The starting design is a nanobody that sits across the helices of a bAvd-like domain-containing protein from Eubacteriales, with its CDR3 loop running alongside the target's N-terminal tail.

Target: MQELNGIKDNAKMNDFKMKNKIYEMIIYASPCLDQFPRSEKYALAQDIRKTMYKILRLVVMLENKHYKKTTLGDLDTEVDVLRHLIRLAADNRLHPKQAPCLPMKKYENLSKHLAEIGKMIGGYEKYINTKSK

Starting nanobody: EVQLVESGGGVVQPGGSLRLSCAASGFTFSFYIMSWVRQAPGKGPEWVSSISGFSGETLYADSVKGRFTISRDNSKNTLYLQMNSLRPEDTALYYCAKENYSSNSFEYSSQGTLVTVSS

Predicted structure:
């Protein structure tokens, strides 16, 4: 299988890629959140879900060129919040008599999704800064 | 293992139409942006069109906008390109490609399907 680089560097493609990746993350995470214990269903699981939906809202807003830099900053912040929430969900000390809310394999996979999104945000920031000159 | 198999190419006159297909396997098709890329003889690869895995949102290169339509059927793991009003400059080897977020690139087969538009 061959790879093809470099043909995807414009604002519409960056928005398109990021929306799809965030949507994919949410679809992956939703069944994982459904498995949280009842004590966390309307607590940590809900907070994670709301954060993911905020991330989706922000990436849709990126199509508005008036808000690009601010919206990317807010998006980066919410991704970092989500990173901390899923780390907490995977911490066995949160509920020491139970399995962690988020098993290690699910945490690792979700962390990979977030890392990829973070790289896309960073690349998009570079693209916008280069174009503004 | 990711496998992408293109078909539907052929020889047509200017103004004609062709429909390309791409059978995909080895990955969760609906999760990924799928694209068509073409390469004319002696030239580098040129992005043609992309379609989102979830929303069905599409993007087109200016050179094909209004003439080509990308689509997908996630239940059949199949990507399509309807090509209308074909021109000689559309002559190329056409590849379907999968978004590869790990390397910020596309994965595509070496085979492709040949489209020749000649008068």
């Amino acid at each position: 299988m061959q790879e093809l680089n470099g043909i995807k560097d414009n604002a519409k493609m960056n928005d398109f890629k990021m929306k799809n990746k965030i949507y994919e993350m949410i679809i992956y995470a939703s069944p994982c959140l459904d498995q949280f214990p009842r004590s966390e269903k309307y607590a940590l699981a809900q907070d994670i879900r709301k954060t993911m939906y905020k991330i989706l809202r922000l990436v849709v807003m990126l199509e508005n060129k008036h808000y690009k830099k601010t919206t990317l900053g807010d998006l980066d912040t919410e991704v970092d919040v989500l990173r901390h929430l899923i780390r907490l969900a995977a911490d066995n000390r949160l509920h020491p008599k139970q399995a962690p809310c988020l098993p290690m394999k699910k945490y690792e996979n979700l962390s990979k999704h977030l890392a990829e999104i973070g790289k896309m945000i960073g690349g998009y920031e570079k693209y916008i800064n280069t174009k503004s000159k | 293992e990711v496998q992408l198999v293109e078909s539907g190419g052929g020889v047509v006159q200017p103004g004609g139409s062709l429909r390309l297909s791409c059978a995909a396997s080895g990955f969760t098709f609906s999760f990924y942006i799928m694209s068509w890329v073409r390469q004319a003889p002696g030239k580098g690869p040129e992005w043609v069109s992309s379609i989102s895995g979830f929303s069905g949102e599409t993007l087109y290169a200016d050179s094909v906008k209004g003439r080509f339509t990308i689509s997908r059927d996630n239940s059949k793991n199949t990507l399509y390109l309807q090509m209308n009003s074909l021109r000689p400059e559309d002559t190329a080897l056409y590849y379907c490609a999968k978004e590869n977020y790990s390397s910020n690139s596309f994965e595509y087969s070496s085979q492709g399907t040949l489209v020749t538009v000649s008068s």

Binder Ile33 rests against target Phe16, Lys17 and Asn20, while binder Phe106 and Tyr108 pair backbone to backbone with the tail. Numbering is sequential along each chain, not an antibody scheme.

All structures and binding effects here are computed, not measured in a laboratory. Each step modifies the reference, the best design so far, and is compared with it.

## Step 1: Serines, leucine and glutamate

What do S52R, L59A, E99P and S103Y do together?

Result: Predicted affinity falls sharply, and no reliable pose emerges. Binder Ser52 and Leu59 originally touch target Phe16, Glu99 pairs with target Lys17, and Ser103 hydrogen-bonds to target Glu3. Crowding and a lost salt bridge could both contribute.

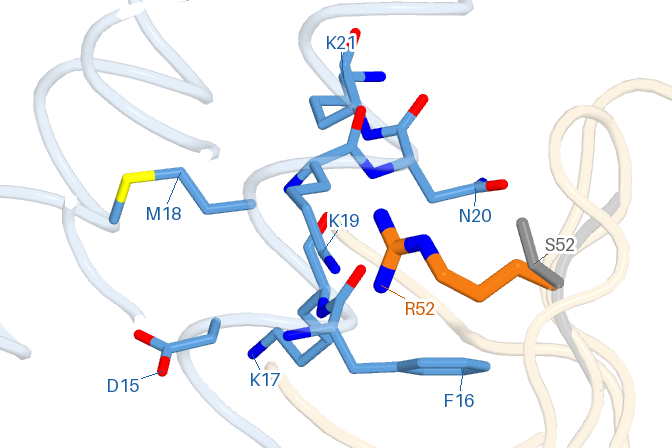
S52R overlaid on the reference pose near target Phe16 and Asn20, with the old side chain gray, the new orange and target residues blue. These views use one predicted model apiece and draw its polar contacts as dashes; some don't hold up in repeat predictions, and the text doesn't count them.

## Step 2: Framework and loops

How do S50M, E57I, S105K and Y108N fare?

Result: The modelled interaction gets weaker. In the reference, binder Tyr108 lies along target Gln2, Glu3 and Leu4, and Glu57 pairs with target Lys19. Isoleucine cannot keep that charge pairing, but an uncertain pose leaves the cause open.

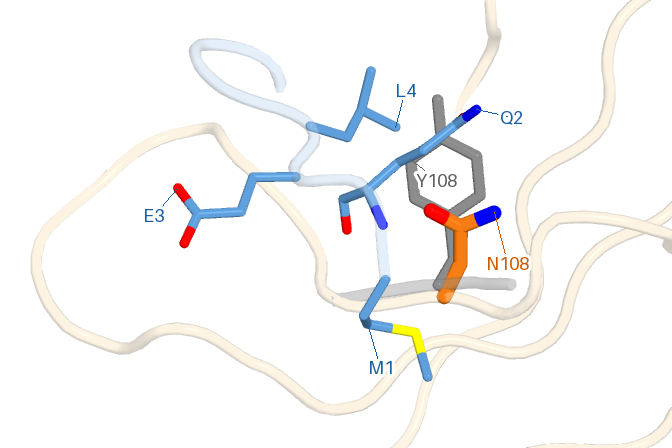
Y108N overlaid on the reference pose beside target Met1 through Leu4.

## Step 3: Lysine at 105

What about S105K alone?

Result: Predicted affinity is essentially unchanged, so serine stays. Its hydrogen bond to target Glu3 becomes a salt bridge, perhaps an even trade once the charges shed water.

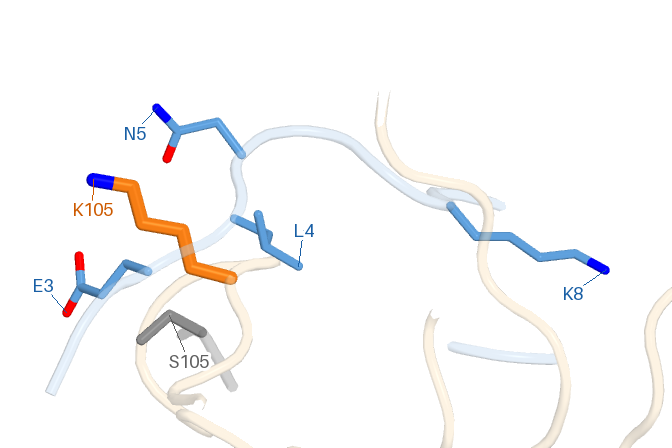
S105K beside target Glu3 and Asn5.

## Step 4: Methionine at 57

What does E57M do in CDR2?

Result: Predicted affinity decreases. Binder Glu57 touches target Phe16 and pairs with Lys19, though it also sits near the target's negative Glu63. Methionine's placement is uncertain, but losing the attraction may outweigh relieving the repulsion.

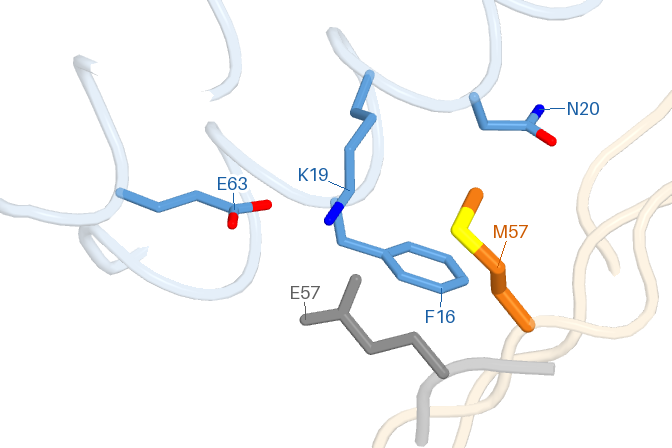
E57M near target Phe16, Lys19 and Glu63.

## Step 5: Small polar residues

What follows from S50N, I51T, G53S and S105T?

Result: Predicted affinity is much lower, with no dependable pose. Binder positions 50 and 51 only graze the target in the reference, whereas Gly53's backbone bonds to target Asn20 and Ser105 to target Glu3. Replacing flexible glycine might distort CDR2, though no change is isolated.

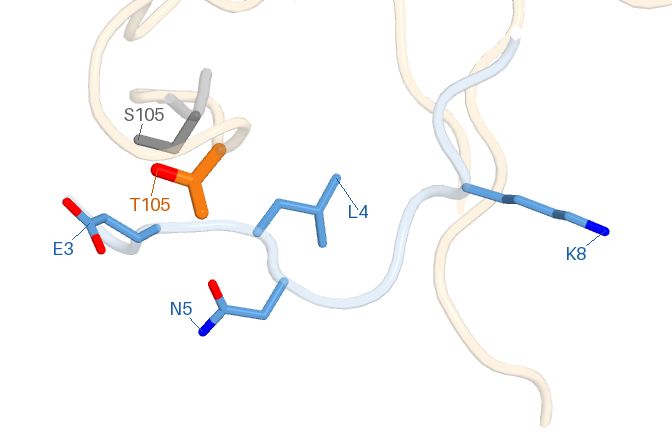
S105T beside target Glu3 and Asn5.

## Step 6: Tyrosine at 57

How does E57Y compare with the reference?

Result: It is predicted to weaken binding greatly. Like methionine, tyrosine gives up the salt bridge to target Lys19. Its ring may also fit poorly beside target Phe16, but the pose is too uncertain to tell.

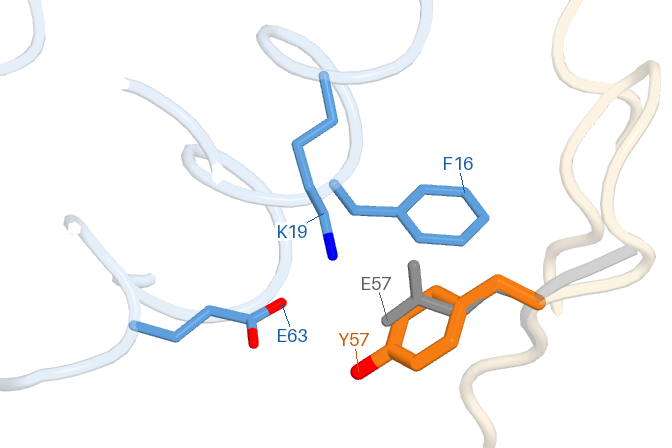
E57Y overlaid on the reference pose near target Phe16, Lys19 and Glu63.

## Step 7: Chemical relatives

What happens with Y32F, E57D, Y101F and S102T?

Result: Predicted affinity falls, and the new contacts are unresolved. Binder Tyr32 and Ser102 start with little contact, so likelier causes are the shorter reach from position 57 to target Lys19 and the missing hydroxyl at 101.

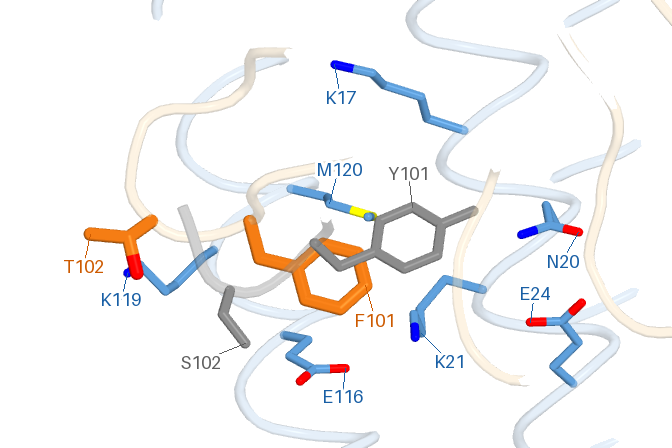
Y101F and S102T near target Asn20, Lys21, Glu116 and Met120.

## Step 8: Around CDR2 and CDR3

What is the effect of S52N, F54V, L59D and E99M?

Result: The modelled interaction gets far weaker, without a trustworthy pose. Binder Phe54 originally covers target Tyr23, Glu24 and Ile27, and valine offers less surface. Placing a charge near target Met13 and Phe16 and removing Lys17's acidic partner may also hurt.

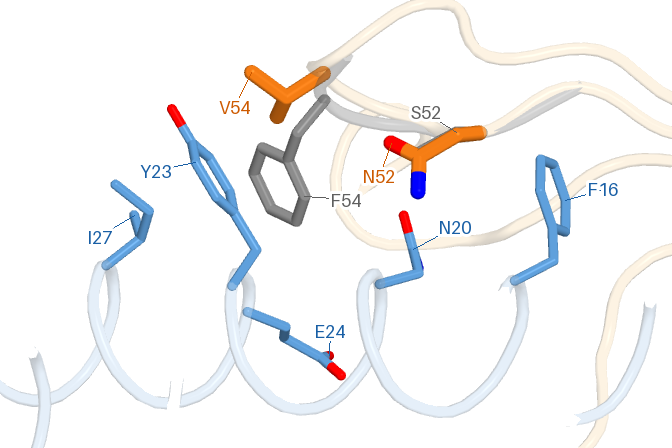
F54V and S52N overlaid on the reference pose near target Phe16, Tyr23 and Ile27.

## Step 9: Threonine at 102

What does S102T do by itself?

Result: Predicted affinity holds about level, and the change is not kept. Serine skims target Glu116 and Lys119. Threonine, a methyl group larger, rests against Glu116 with no evident benefit.

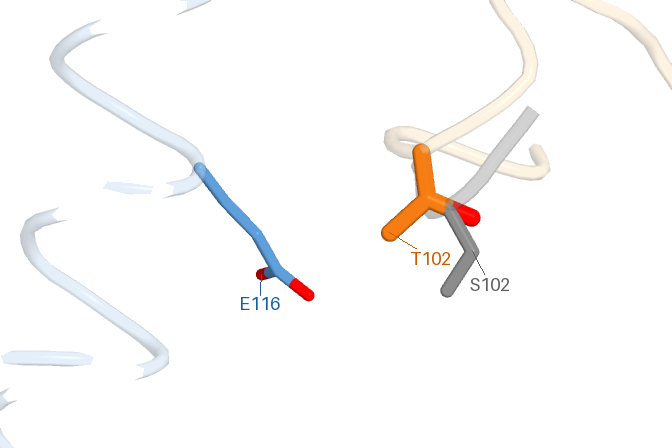
S102T beside target Glu116.

## Step 10: Phenylalanine at 101

And Y101F by itself?

Result: Predicted affinity is lower, so the starting design remains the reference. Binder Tyr101 lies against target Lys21 and Met120 and hydrogen-bonds to Asn20. The new pose is unclear, but only the hydroxyl is removed, suggesting that this polar group matters.

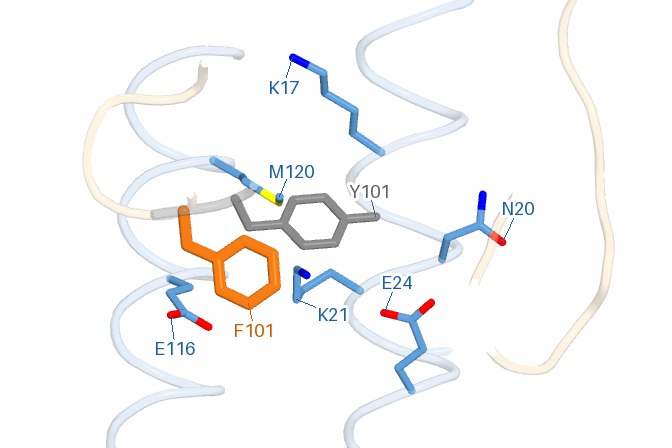
Y101F among target Asn20, Lys21 and Met120.

## Step 11: Exchanging aromatics

How do I33W, F54M, F106Y and Y108T fare?

Result: Predicted affinity increases, and all four changes enter the reference. Binder Trp33 keeps isoleucine's contacts with target Phe16, Lys17 and Asn20, adding hydrogen bonds to Asn20 and the backbone of Lys17. A broad ring with a polar nitrogen plausibly suits this mixed surface.

Binder Met54 gives up target Tyr23 and Ile27 but gains a backbone hydrogen bond to Glu24. Binder Tyr106 and Thr108 preserve the backbone pairing with the tail, though threonine covers less of it.

The pose also shifts, bringing binder Phe31 against target Lys112 and separating binder Glu57 from target Lys19. No single change can take the credit.

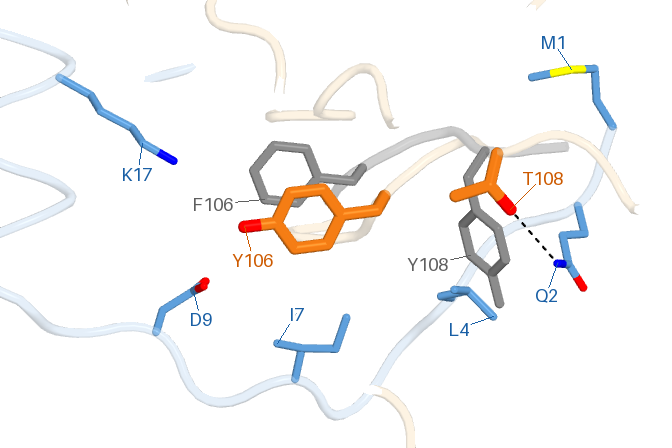
F106Y and Y108T near target Gln2, Leu4 and Ile7, with the old binder overlaid on the new pose.

## Step 12: Aspartate at 33

What does W33D do in CDR1?

Result: Predicted affinity falls steeply, leaving no credible pose. Aspartate could in principle pair with target Lys17, but probably cannot replace tryptophan's broad contact with that residue, Phe16 and Asn20.

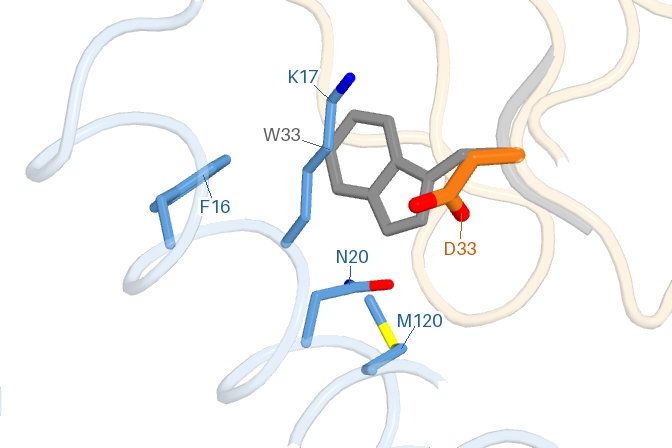
W33D overlaid on the reference pose near target Phe16, Lys17 and Asn20.

## Step 13: Histidine at 31

What does F31H do in the same loop?

Result: Predicted affinity rises sharply, and this becomes the reference. Histidine retains phenylalanine's contacts with target Lys112 and His113 and its backbone bond to Lys21. It adds hydrogen bonds to target Asn109, His113 and Glu116, so a polar ring seems to suit this patch better. Elsewhere, binder Trp33 gains contact with target Lys21, while binder Leu59 loses target Met13 and Lys17.

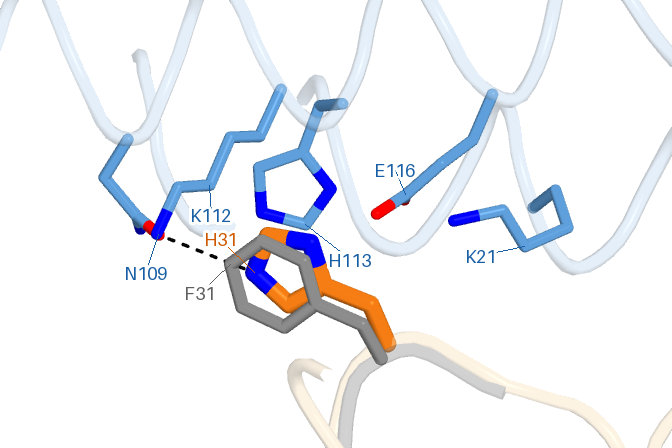
F31H among target Lys21, Asn109, Lys112, His113 and Glu116.

## Step 14: Tryptophan and serines

What comes of W33Y, S35M, S103T and S105I?

Result: The set is predicted to weaken binding greatly, and its pose is uncertain. Tyrosine may not reproduce binder Trp33's contacts, and methionine adds bulk near target Lys17. Binder Ser103 and Ser105 both hydrogen-bond to target Glu3, which isoleucine's side chain cannot do.

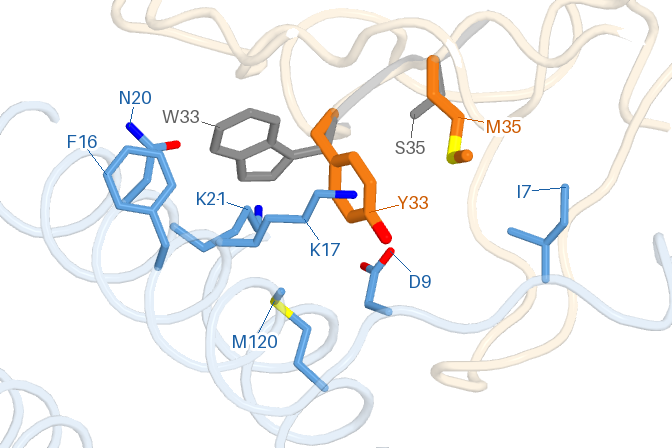
W33Y and S35M overlaid on the reference pose near target Phe16, Lys17 and Asn20.

## Step 15: Arginine at 106

How does Y106R fare in CDR3?

Result: Predicted affinity is far lower. In the reference, binder Tyr106 leans on target Ile7 and hydrogen-bonds to Asp9 and Lys17. Arginine cannot be placed reliably, but it may lose the ring's packing and repel Lys17.

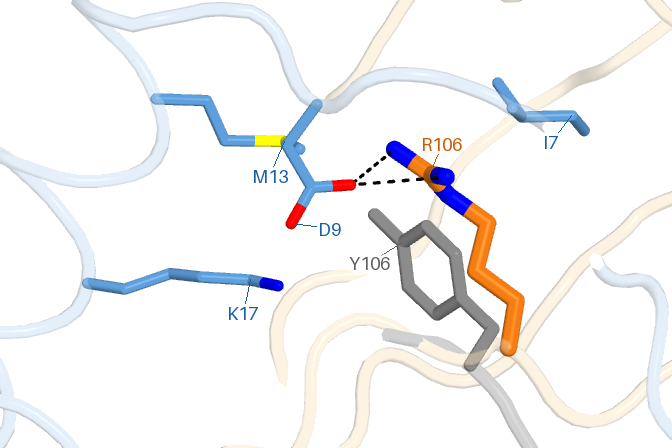
Y106R near target Ile7, Asp9 and Lys17.

## What this target wants

The best design comes from step 13 and carries F31H, I33W, F54M, F106Y and Y108T. Its interface is confidently modelled, and its predicted affinity is far higher than at the start.

Final nanobody: EVQLVESGGGVVQPGGSLRLSCAASGFTFSHYWMSWVRQAPGKGPEWVSSISGMSGETLYADSVKGRFTISRDNSKNTLYLQMNSLRPEDTALYYCAKENYSSNSYETSSQGTLVTVSS

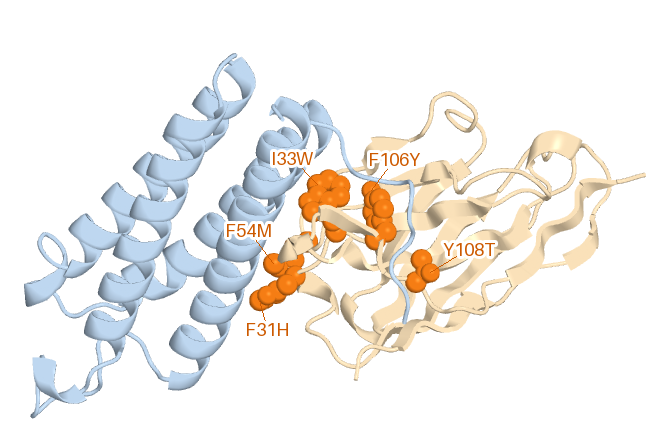
The final complex, with the target pale blue, the binder pale orange and side chains that differ from the start as orange spheres.

Against the helices, the predictions favor a hydrogen-bonding ring at binder position 31, a large aromatic at 33 and tyrosine at 101. Along the tail, they favor backbone pairing through 106 and 108, an aromatic at 106, and polar partners for target Glu3 at 103 and 105. Support for those partners, and for an acid at 99 facing target Lys17, comes mainly from combined changes.

The predictions disfavor aspartate at 33, phenylalanine at 101 and arginine at 106. In the starting pose they also prefer glutamate at 57 to methionine or tyrosine, although the final design does without its salt bridge.